Nanobody substitutions against a bacterial DUF2249 domain

The surface covered by this nanobody lay on one side of a bacterial DUF2249 domain-containing protein. It took in a short helix and a strand near the N-terminus, a neighbouring helix, and the loop that follows it. All structures and effects on binding described here were inferred by computation, and none was observed in an experiment.

Target sequence: MNIEDRIILDVRNIIPRERHPKIFNTFDGLRAGEMMVLINDHDPKPLKYQLEAERPGQMEWKYIEQGPDIWKVEIVKK

Starting nanobody: DVQLQASGGGSVQAGGSLRLSCVASQNISSFNFVGWYRQVPGSQRERVALILDGITNYAGSVEGRFTISRDNAKNSIYLQMNNLKPEDSAVYYCRAYNSDDYWGQGTQVTVSS

Here is the predicted structure of the unmutated complex.
Amino acid sequence: MNIEDRIILDVRNIIPRERHPKIFNTFDGLRAGEMMVLINDHDPKPLKYQLEAERPGQMEWKYIEQGPDIWKVEIVKK
Amino acid sequence: DVQLQASGGGSVQAGGSLRLSCVASQNISSFNFVGWYRQVPGSQRERVALILDGITNYAGSVEGRFTISRDNAKNSIYLQMNNLKPEDSAVYYCRAYNSDDYWGQGTQVTVSS
């Protein structure tokens, strides 16, 4: 992975109900091999399950930072 | 359905500036995902700059030197490139994405030392 290819999406200032649609829009626009870094104020584990269910086989998920205040996840488009 | 026309490329000395333009054939103001990519021969196309829902992202190699913007009234996406370096030489492609993926034809940027 090349840091210059990462799209940073910080959702901490976004209303919780709007976070998943925005994250899905970002993920769907990624090209194969591209990745995004999600920055959240909570564990985004529910998003992981939703992505696995709605985009099966399309993503890899790696925690970069696991709280307590800042959560960062690298999400790769396969 | 949507056609993107990129322009503004050219030859410039290192340290110079260029402004790229991308005009869409239809209104793209509702597209949440617009950006610029570049490609040098023998490499894959790489992200340069992106606007996603009003939030900008830049490749590390161009941050502080390049600025992406859009003008919805003119149906256009821009890339202001300052302090250009020879390694910025590439074909630059604009992109607009909204469930469908649209690309411009590219515009060549050549920076000589």
């Amino acid at each position: 992975m090349n840091i210059e290819d990462r799209i940073i999406l910080d959702v901490r200032n976004i209303i919780p109900r709007e976070r998943h649609p925005k994250i899905f829009n970002t993920f769907d626009g990624l090209r194969a091999g591209e990745m995004m870094v999600l920055i959240n104020d909570h564990d985004p584990k529910p998003l992981k399950y939703q992505l696995e269910a709605e985009r099966p086989g399309q993503m890899e998920w790696k925690y970069i930072e696991q709280g307590p205040d800042i959560w960062k996840v690298e999400i790769v488009k396969k | 359905d949507v056609q993107l026309q990129a322009s503004g490329g050219g030859s410039v000395q290192a340290g110079g500036s260029l402004r790229l333009s991308c005009v869409a054939s239809q209104n793209i103001s509702s597209f949440n995902f617009v950006g610029w990519y570049r490609q040098v021969p023998g490499s894959q196309r790489e992200r340069v700059a992106l606007i996603l829902d009003g939030i900008t992202n830049y490749a590390g190699s161009v941050e502080g030197r390049f600025t992406i913007s859009r003008d919805n009234a003119k149906n256009s996406i821009y890339l202001q490139m300052n302090n250009l370096k020879p390694e910025d030489s590439a074909v630059y492609y604009c992109r607009a994405y909204n469930s469908d993926d649209y690309w411009g034809q590219g515009t060549q940027v050549t920076v000589s030392s």

Residues are numbered sequentially along each chain, without an antibody numbering scheme. Each candidate was built from, and compared with, the best design up to that point, which I call the template. All substitutions were in the nanobody. The starting design could not be placed on the target with any confidence.

The first candidate carried L52I in CDR2, and predicted binding was improved. The nanobody now had a credible position, with I52 resting against target I7 and T26. Isoleucine is as hydrophobic as leucine but branches closer to the backbone, which may have suited the space between those residues. With no reliable earlier pose to compare, that remained a guess. I52 went into the template.

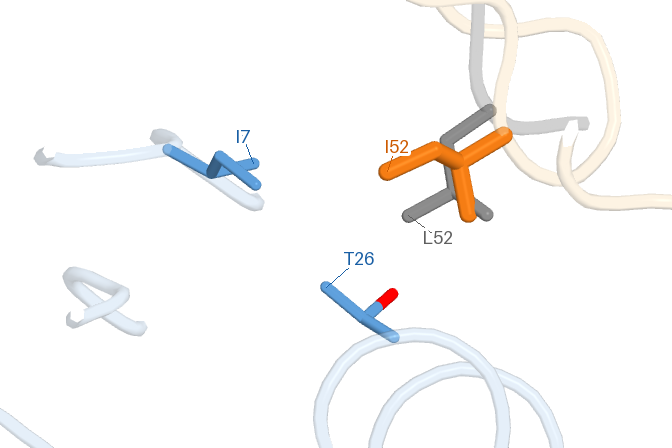
L52I beside target I7 and T26, with the old side chain in gray, the new one in orange and the target's residues in blue. Throughout, dashed lines are the polar contacts of just the one model drawn; the text goes by what most predictions agree on, which may be fewer bonds.

N57F, also in CDR2, was predicted to be helpful. Asparagine had leaned on target I7 and hydrogen-bonded to the backbone of I8. Phenylalanine gave up that bond but lay across target I7, I8 and L9, three consecutive hydrophobic residues of the strand. Covering them with a broad ring was apparently worth more than one polar contact, and F57 was kept.

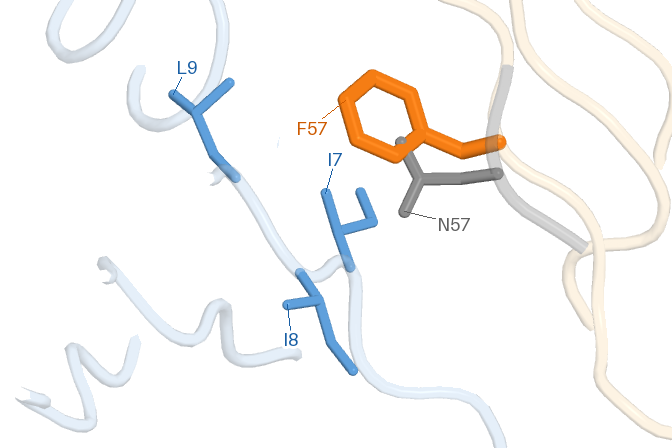
N57F with target I7, I8 and L9.

With F57M, the next candidate was much less likely to bind, by the model. The packing on target I7, I8 and L9 gave way to a complex with no dependable arrangement. Methionine is hydrophobic too, but its thin, flexible chain probably could not stand in for a rigid, flat surface. F57 stayed.

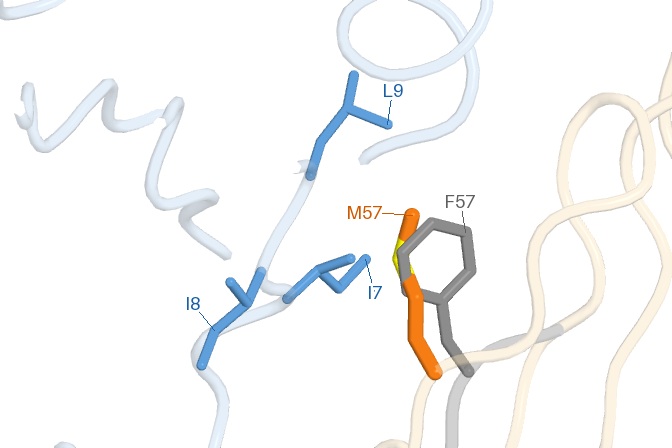
F57M with target I7, I8 and L9.

R95F, in CDR3, scored far below the template and was dropped. The arginine had hydrogen-bonded to the backbone of target G29, near the end of the helix, and without it the nanobody's placement became uncertain. Exposed backbone carbonyls welcome a donor, which a phenylalanine side chain cannot supply.

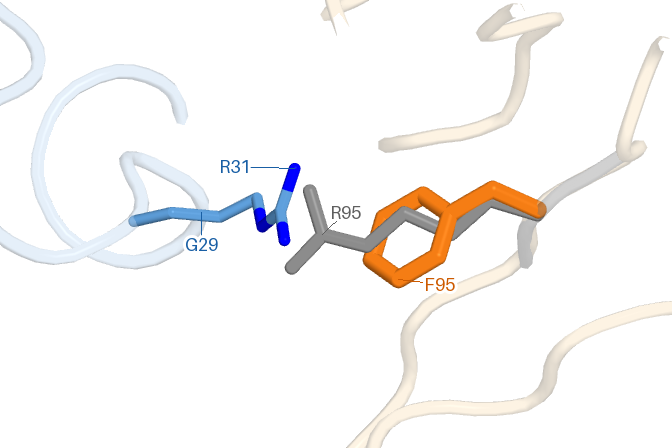
R95F laid onto the earlier design's pose, with target G29 and R31.

Back in CDR2, I55L improved predicted binding and was carried forward. Both side chains only grazed target L9, I14 and K22, so the contacts did not explain the gain. Moving the branch point away from the backbone may have made the loop more comfortable.

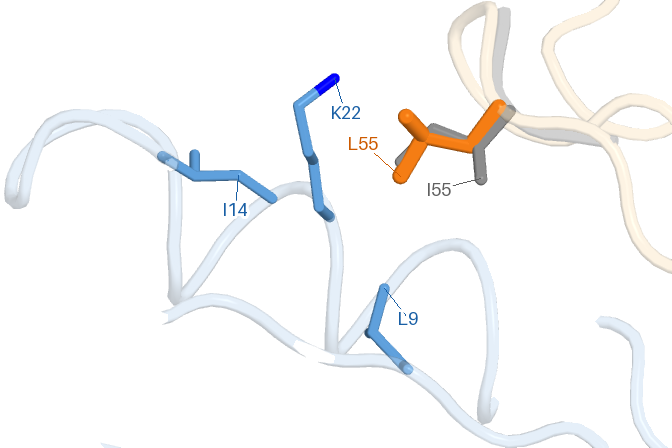
I55L with target L9, I14 and K22.

The candidate with A59R, in CDR2, scored above the template. Alanine had only brushed target D5, whereas arginine packed against E4 and formed salt bridges with both E4 and D5. Two nanobody framework residues also joined in: R47 hydrogen-bonded to the backbone of target E4, and S61 bonded to E4 through its own backbone. A long, positive side chain seemed a natural match for this acidic patch, and R59 was adopted.

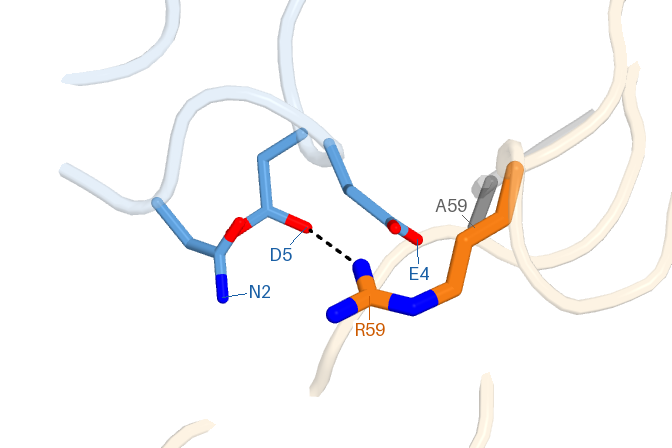
A59R with target N2, E4 and D5.

R95P was predicted to be very harmful. In the template, R95 was now packing on target R31 as well as bonding to the G29 backbone, but the proline candidate had no trustworthy pose. Proline lacks both the reach and the donor groups, and it may also have strained the base of CDR3. The arginine was retained.

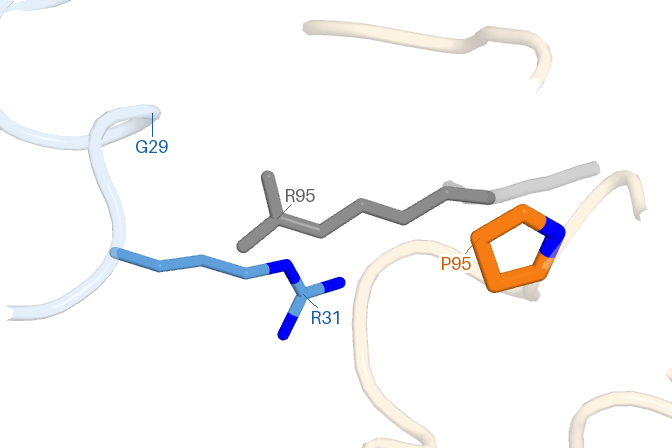
R95P with target G29 and R31.

In CDR1, F33S sharply reduced predicted binding. Phenylalanine had sat against target T26 and G29, while serine made only a glancing contact with G29. Elsewhere, nanobody N32 gained a hydrogen bond to the backbone of target N25, and nanobody Y37 gained one to target E34. However, nanobody I52 lost its packing on target N25, and nanobody R95 came close to the like-charged target R31. Glycine leaves room on a helix for a partner's bulky side chain, and the new bonds apparently did not make up for vacating it. F33 remained.

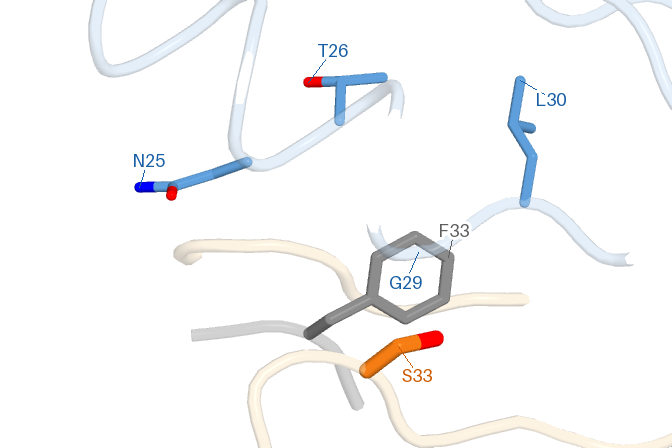
F33S with target N25, T26, G29 and L30.

F57P left the nanobody far less likely to bind, by the model, and was discarded. The contact with target I7, I8 and L9 was lost along with any well-defined pose. Proline's small ring folds back onto its own backbone, so it presumably could not span the strand as phenylalanine did.

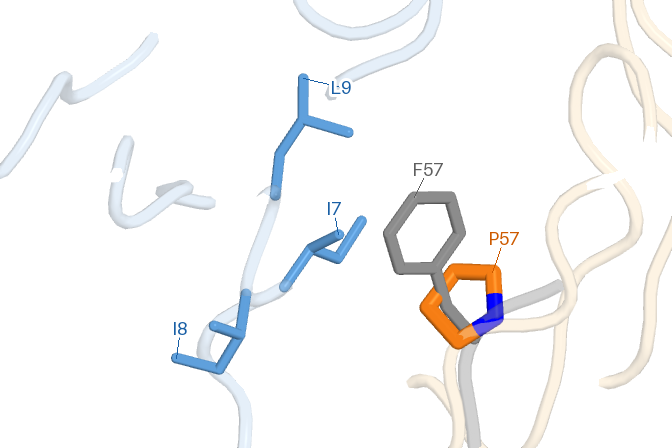
F57P with target I7, I8 and L9.

R95Y scored far below the template. The arginine's bond to the backbone of target G29 and its packing on R31 were again replaced by an uncertain placement. Tyrosine can donate a hydrogen bond, so merely having a donor was not enough. The flexibility, charge or geometry of arginine probably mattered too, and R95 stayed.

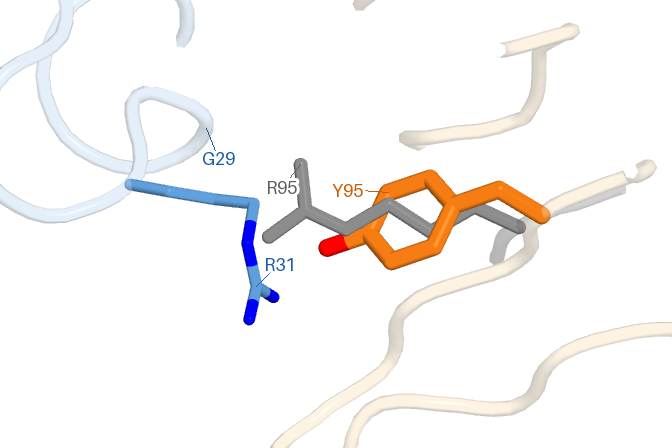
R95Y with target G29 and R31.

For L55V, in CDR2, predicted binding was greatly reduced. By this stage L55 was packing on target K22, while valine kept no consistent contact with the target. Nanobody D53 also lost its packing on K22, and nanobody S61 its backbone hydrogen bond to target E4. Valine is shorter than leucine and, like the earlier isoleucine, branches next to the backbone, so both reach and shape may have counted. The template kept L55.

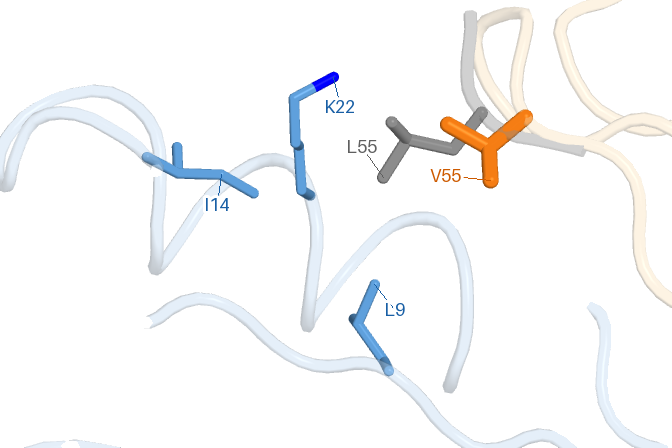
L55V with target L9, I14 and K22.

Y97H, in CDR3, was predicted to be harmless, leaving the candidate about level with the template. Histidine reproduced tyrosine's hydrogen bond to the backbone of target D28 and its packing on D28 and G29, although nanobody R95 no longer packed on target R31. One polar ring seemed to serve about as well as another here. With nothing gained, Y97 was left in place.

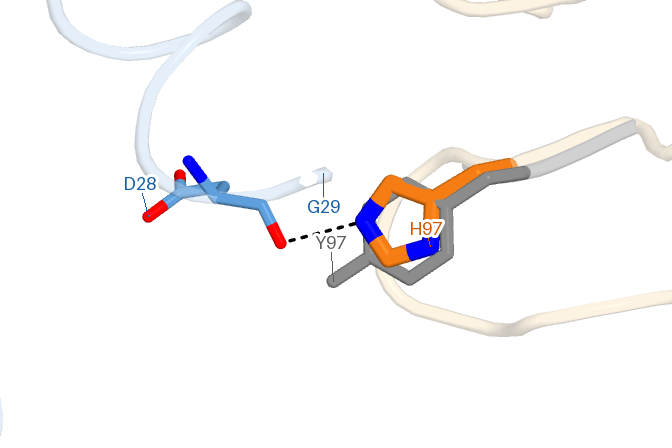
Y97H with target D28 and G29.

The candidate carrying D53L, in CDR2, was more likely to bind, by the model. Aspartate had packed on target K22, formed a salt bridge with it and hydrogen-bonded to N25. Leucine gave up those polar side-chain interactions, kept the hydrogen bond from its own backbone to K22, and packed across target P21, K22 and N25. Nanobody R95 lost its packing on target R31. Exposed salt bridges often yield little once the cost of shedding water is paid, and the proline ring and lysine's carbon chain plausibly offered a better nonpolar seat. L53 entered the template.

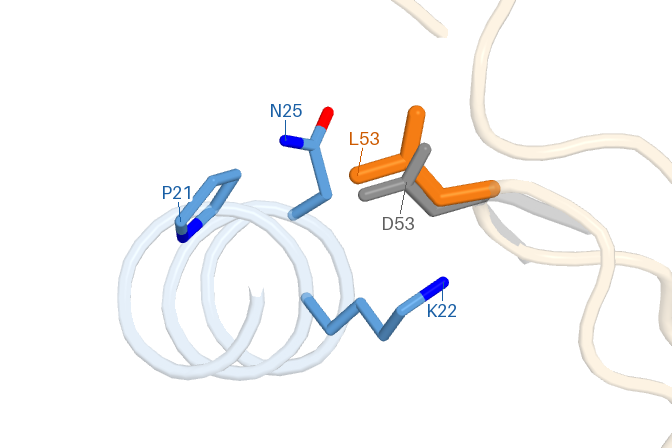
D53L with target P21, K22 and N25.

R59N was predicted to be strongly harmful and was not kept. Where arginine had packed on target E4 and paired with both E4 and D5, asparagine hardly met either. Nanobody S61 also lost a hydrogen bond to E4. Polarity without length or positive charge appeared insufficient for this patch.

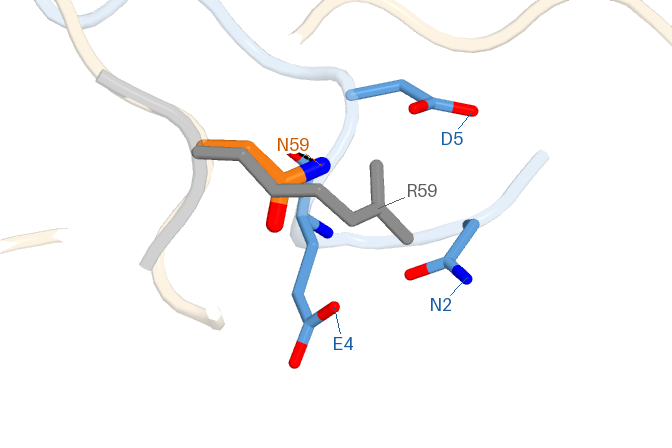
R59N with target N2, E4 and D5.

Predicted binding fell steeply with F57V, so phenylalanine stayed. The model could no longer settle on a position for the nanobody. Valine is hydrophobic, but was probably too short to cover target I7, I8 and L9 as the ring had.

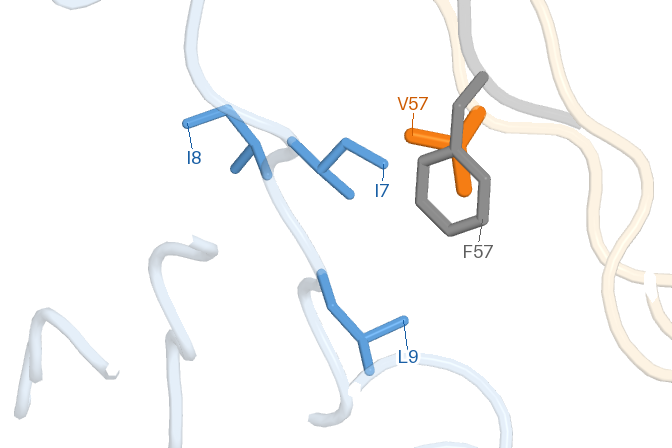
F57V with target I7, I8 and L9.

The next candidate combined N32G in CDR1 with Y97R in CDR3, and it scored above the template. N32 had packed on target N25 and hydrogen-bonded to it, whereas glycine scarcely reached it. R97 kept tyrosine's packing on target D28 and G29 but lost the hydrogen bond to the D28 backbone. These contacts did not account for the improvement. Glycine may have relaxed its loop, or arginine may have suited the nearby acidic D28, though no salt bridge appeared. Neither substitution was tested alone, so neither could take the credit, and both were carried forward.

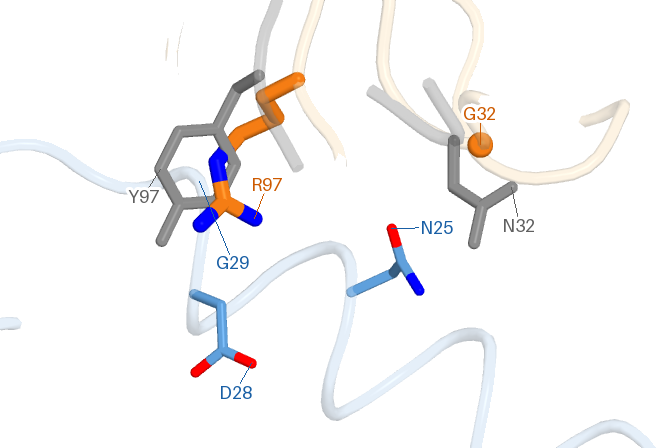
N32G and Y97R with target N25, D28 and G29.

R59L reduced predicted binding. Leucine only skimmed target E4 and D5, the salt bridges disappeared, and nanobody S61 lost a hydrogen bond to E4. The drop was milder than with asparagine, for reasons the contacts did not reveal, but nonpolar bulk did not seem to replace the charge. R59 was retained.

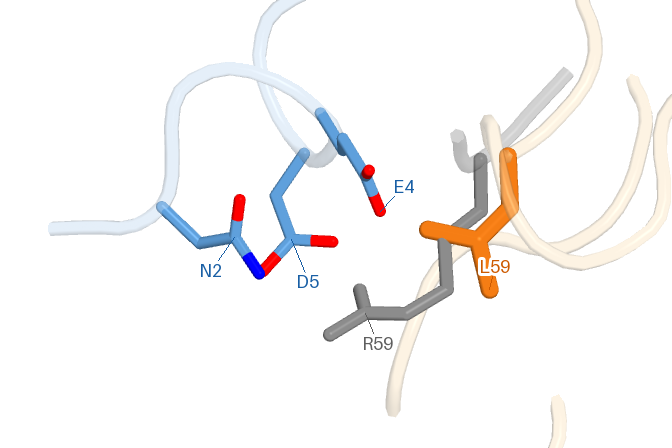
R59L with target N2, E4 and D5.

With F57L, the candidate scored far below the template and was set aside. Leucine made only faint contact with target I7 and I8 and none with L9, where phenylalanine had packed on all three. Together with the methionine, proline and valine results, this suggested that the strand called for a broad, flat side chain as well as hydrophobicity.

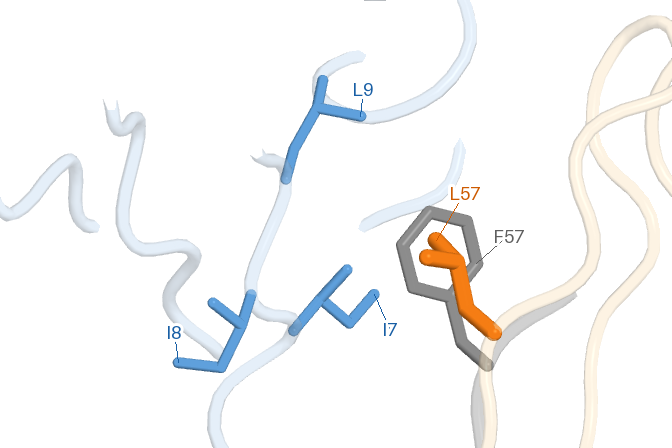
F57L with target I7, I8 and L9.

R59G was predicted to be very harmful, and the template was unchanged. Lacking a side chain, glycine held no lasting contact with the target, and nanobody S61 again lost a hydrogen bond to target E4. That loss accompanied every replacement of R59, suggesting that the arginine also steadied its neighbours against the acidic patch.

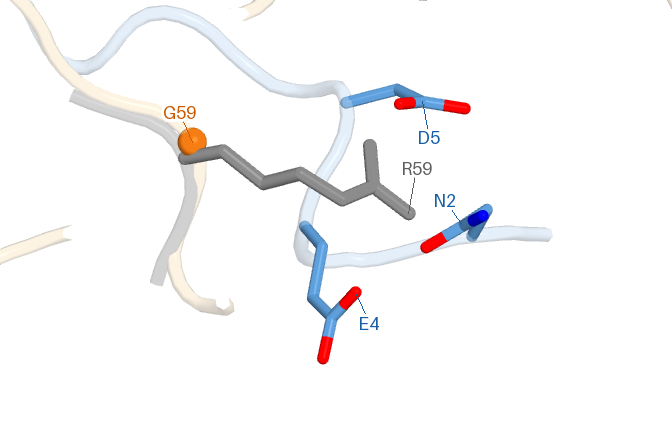
R59G with target N2, E4 and D5.

The best design overall was the candidate that added N32G and Y97R to L52I, D53L, I55L, N57F and A59R. It scored far above the starting nanobody and had a confidently predicted interface.

Final nanobody: DVQLQASGGGSVQAGGSLRLSCVASQNISSFGFVGWYRQVPGSQRERVALIILGLTFYRGSVEGRFTISRDNAKNSIYLQMNNLKPEDSAVYYCRARNSDDYWGQGTQVTVSS

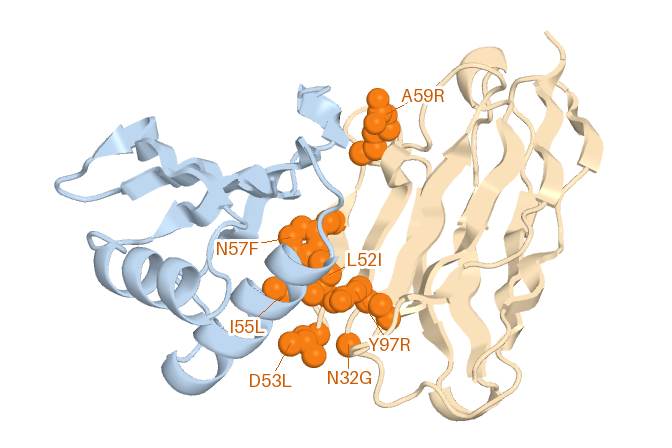
The whole final complex, with the target in pale blue, the nanobody in pale orange and the side chains that differ from the start as orange spheres.

For this target, the predictions favored an interface carried largely by CDR2. The hydrophobic strand at target I7, I8 and L9 was best covered by phenylalanine at nanobody position 57, with nanobody R47 and L50 also resting on I7. Acidic target E4 and D5 called for a long, positive side chain at position 59, supported by hydrogen bonds to E4 from nanobody R47 and S61. Along the helix, target P21, K22, N25 and T26 suited the nonpolar nanobody residues I52, L53 and L55, with leucine preferred even over a salt bridge at 53.

Around target G29, the model favored a bulky ring at nanobody position 33 and an arginine at 95 bonding to the backbone. Position 97 was more tolerant, accepting tyrosine, histidine or, alongside G32, arginine. The choices to avoid, on these predictions, were non-aromatic residues at 57, short or uncharged ones at 59, aromatic rings or proline at 95, and shrinking F33 to serine or L55 to valine.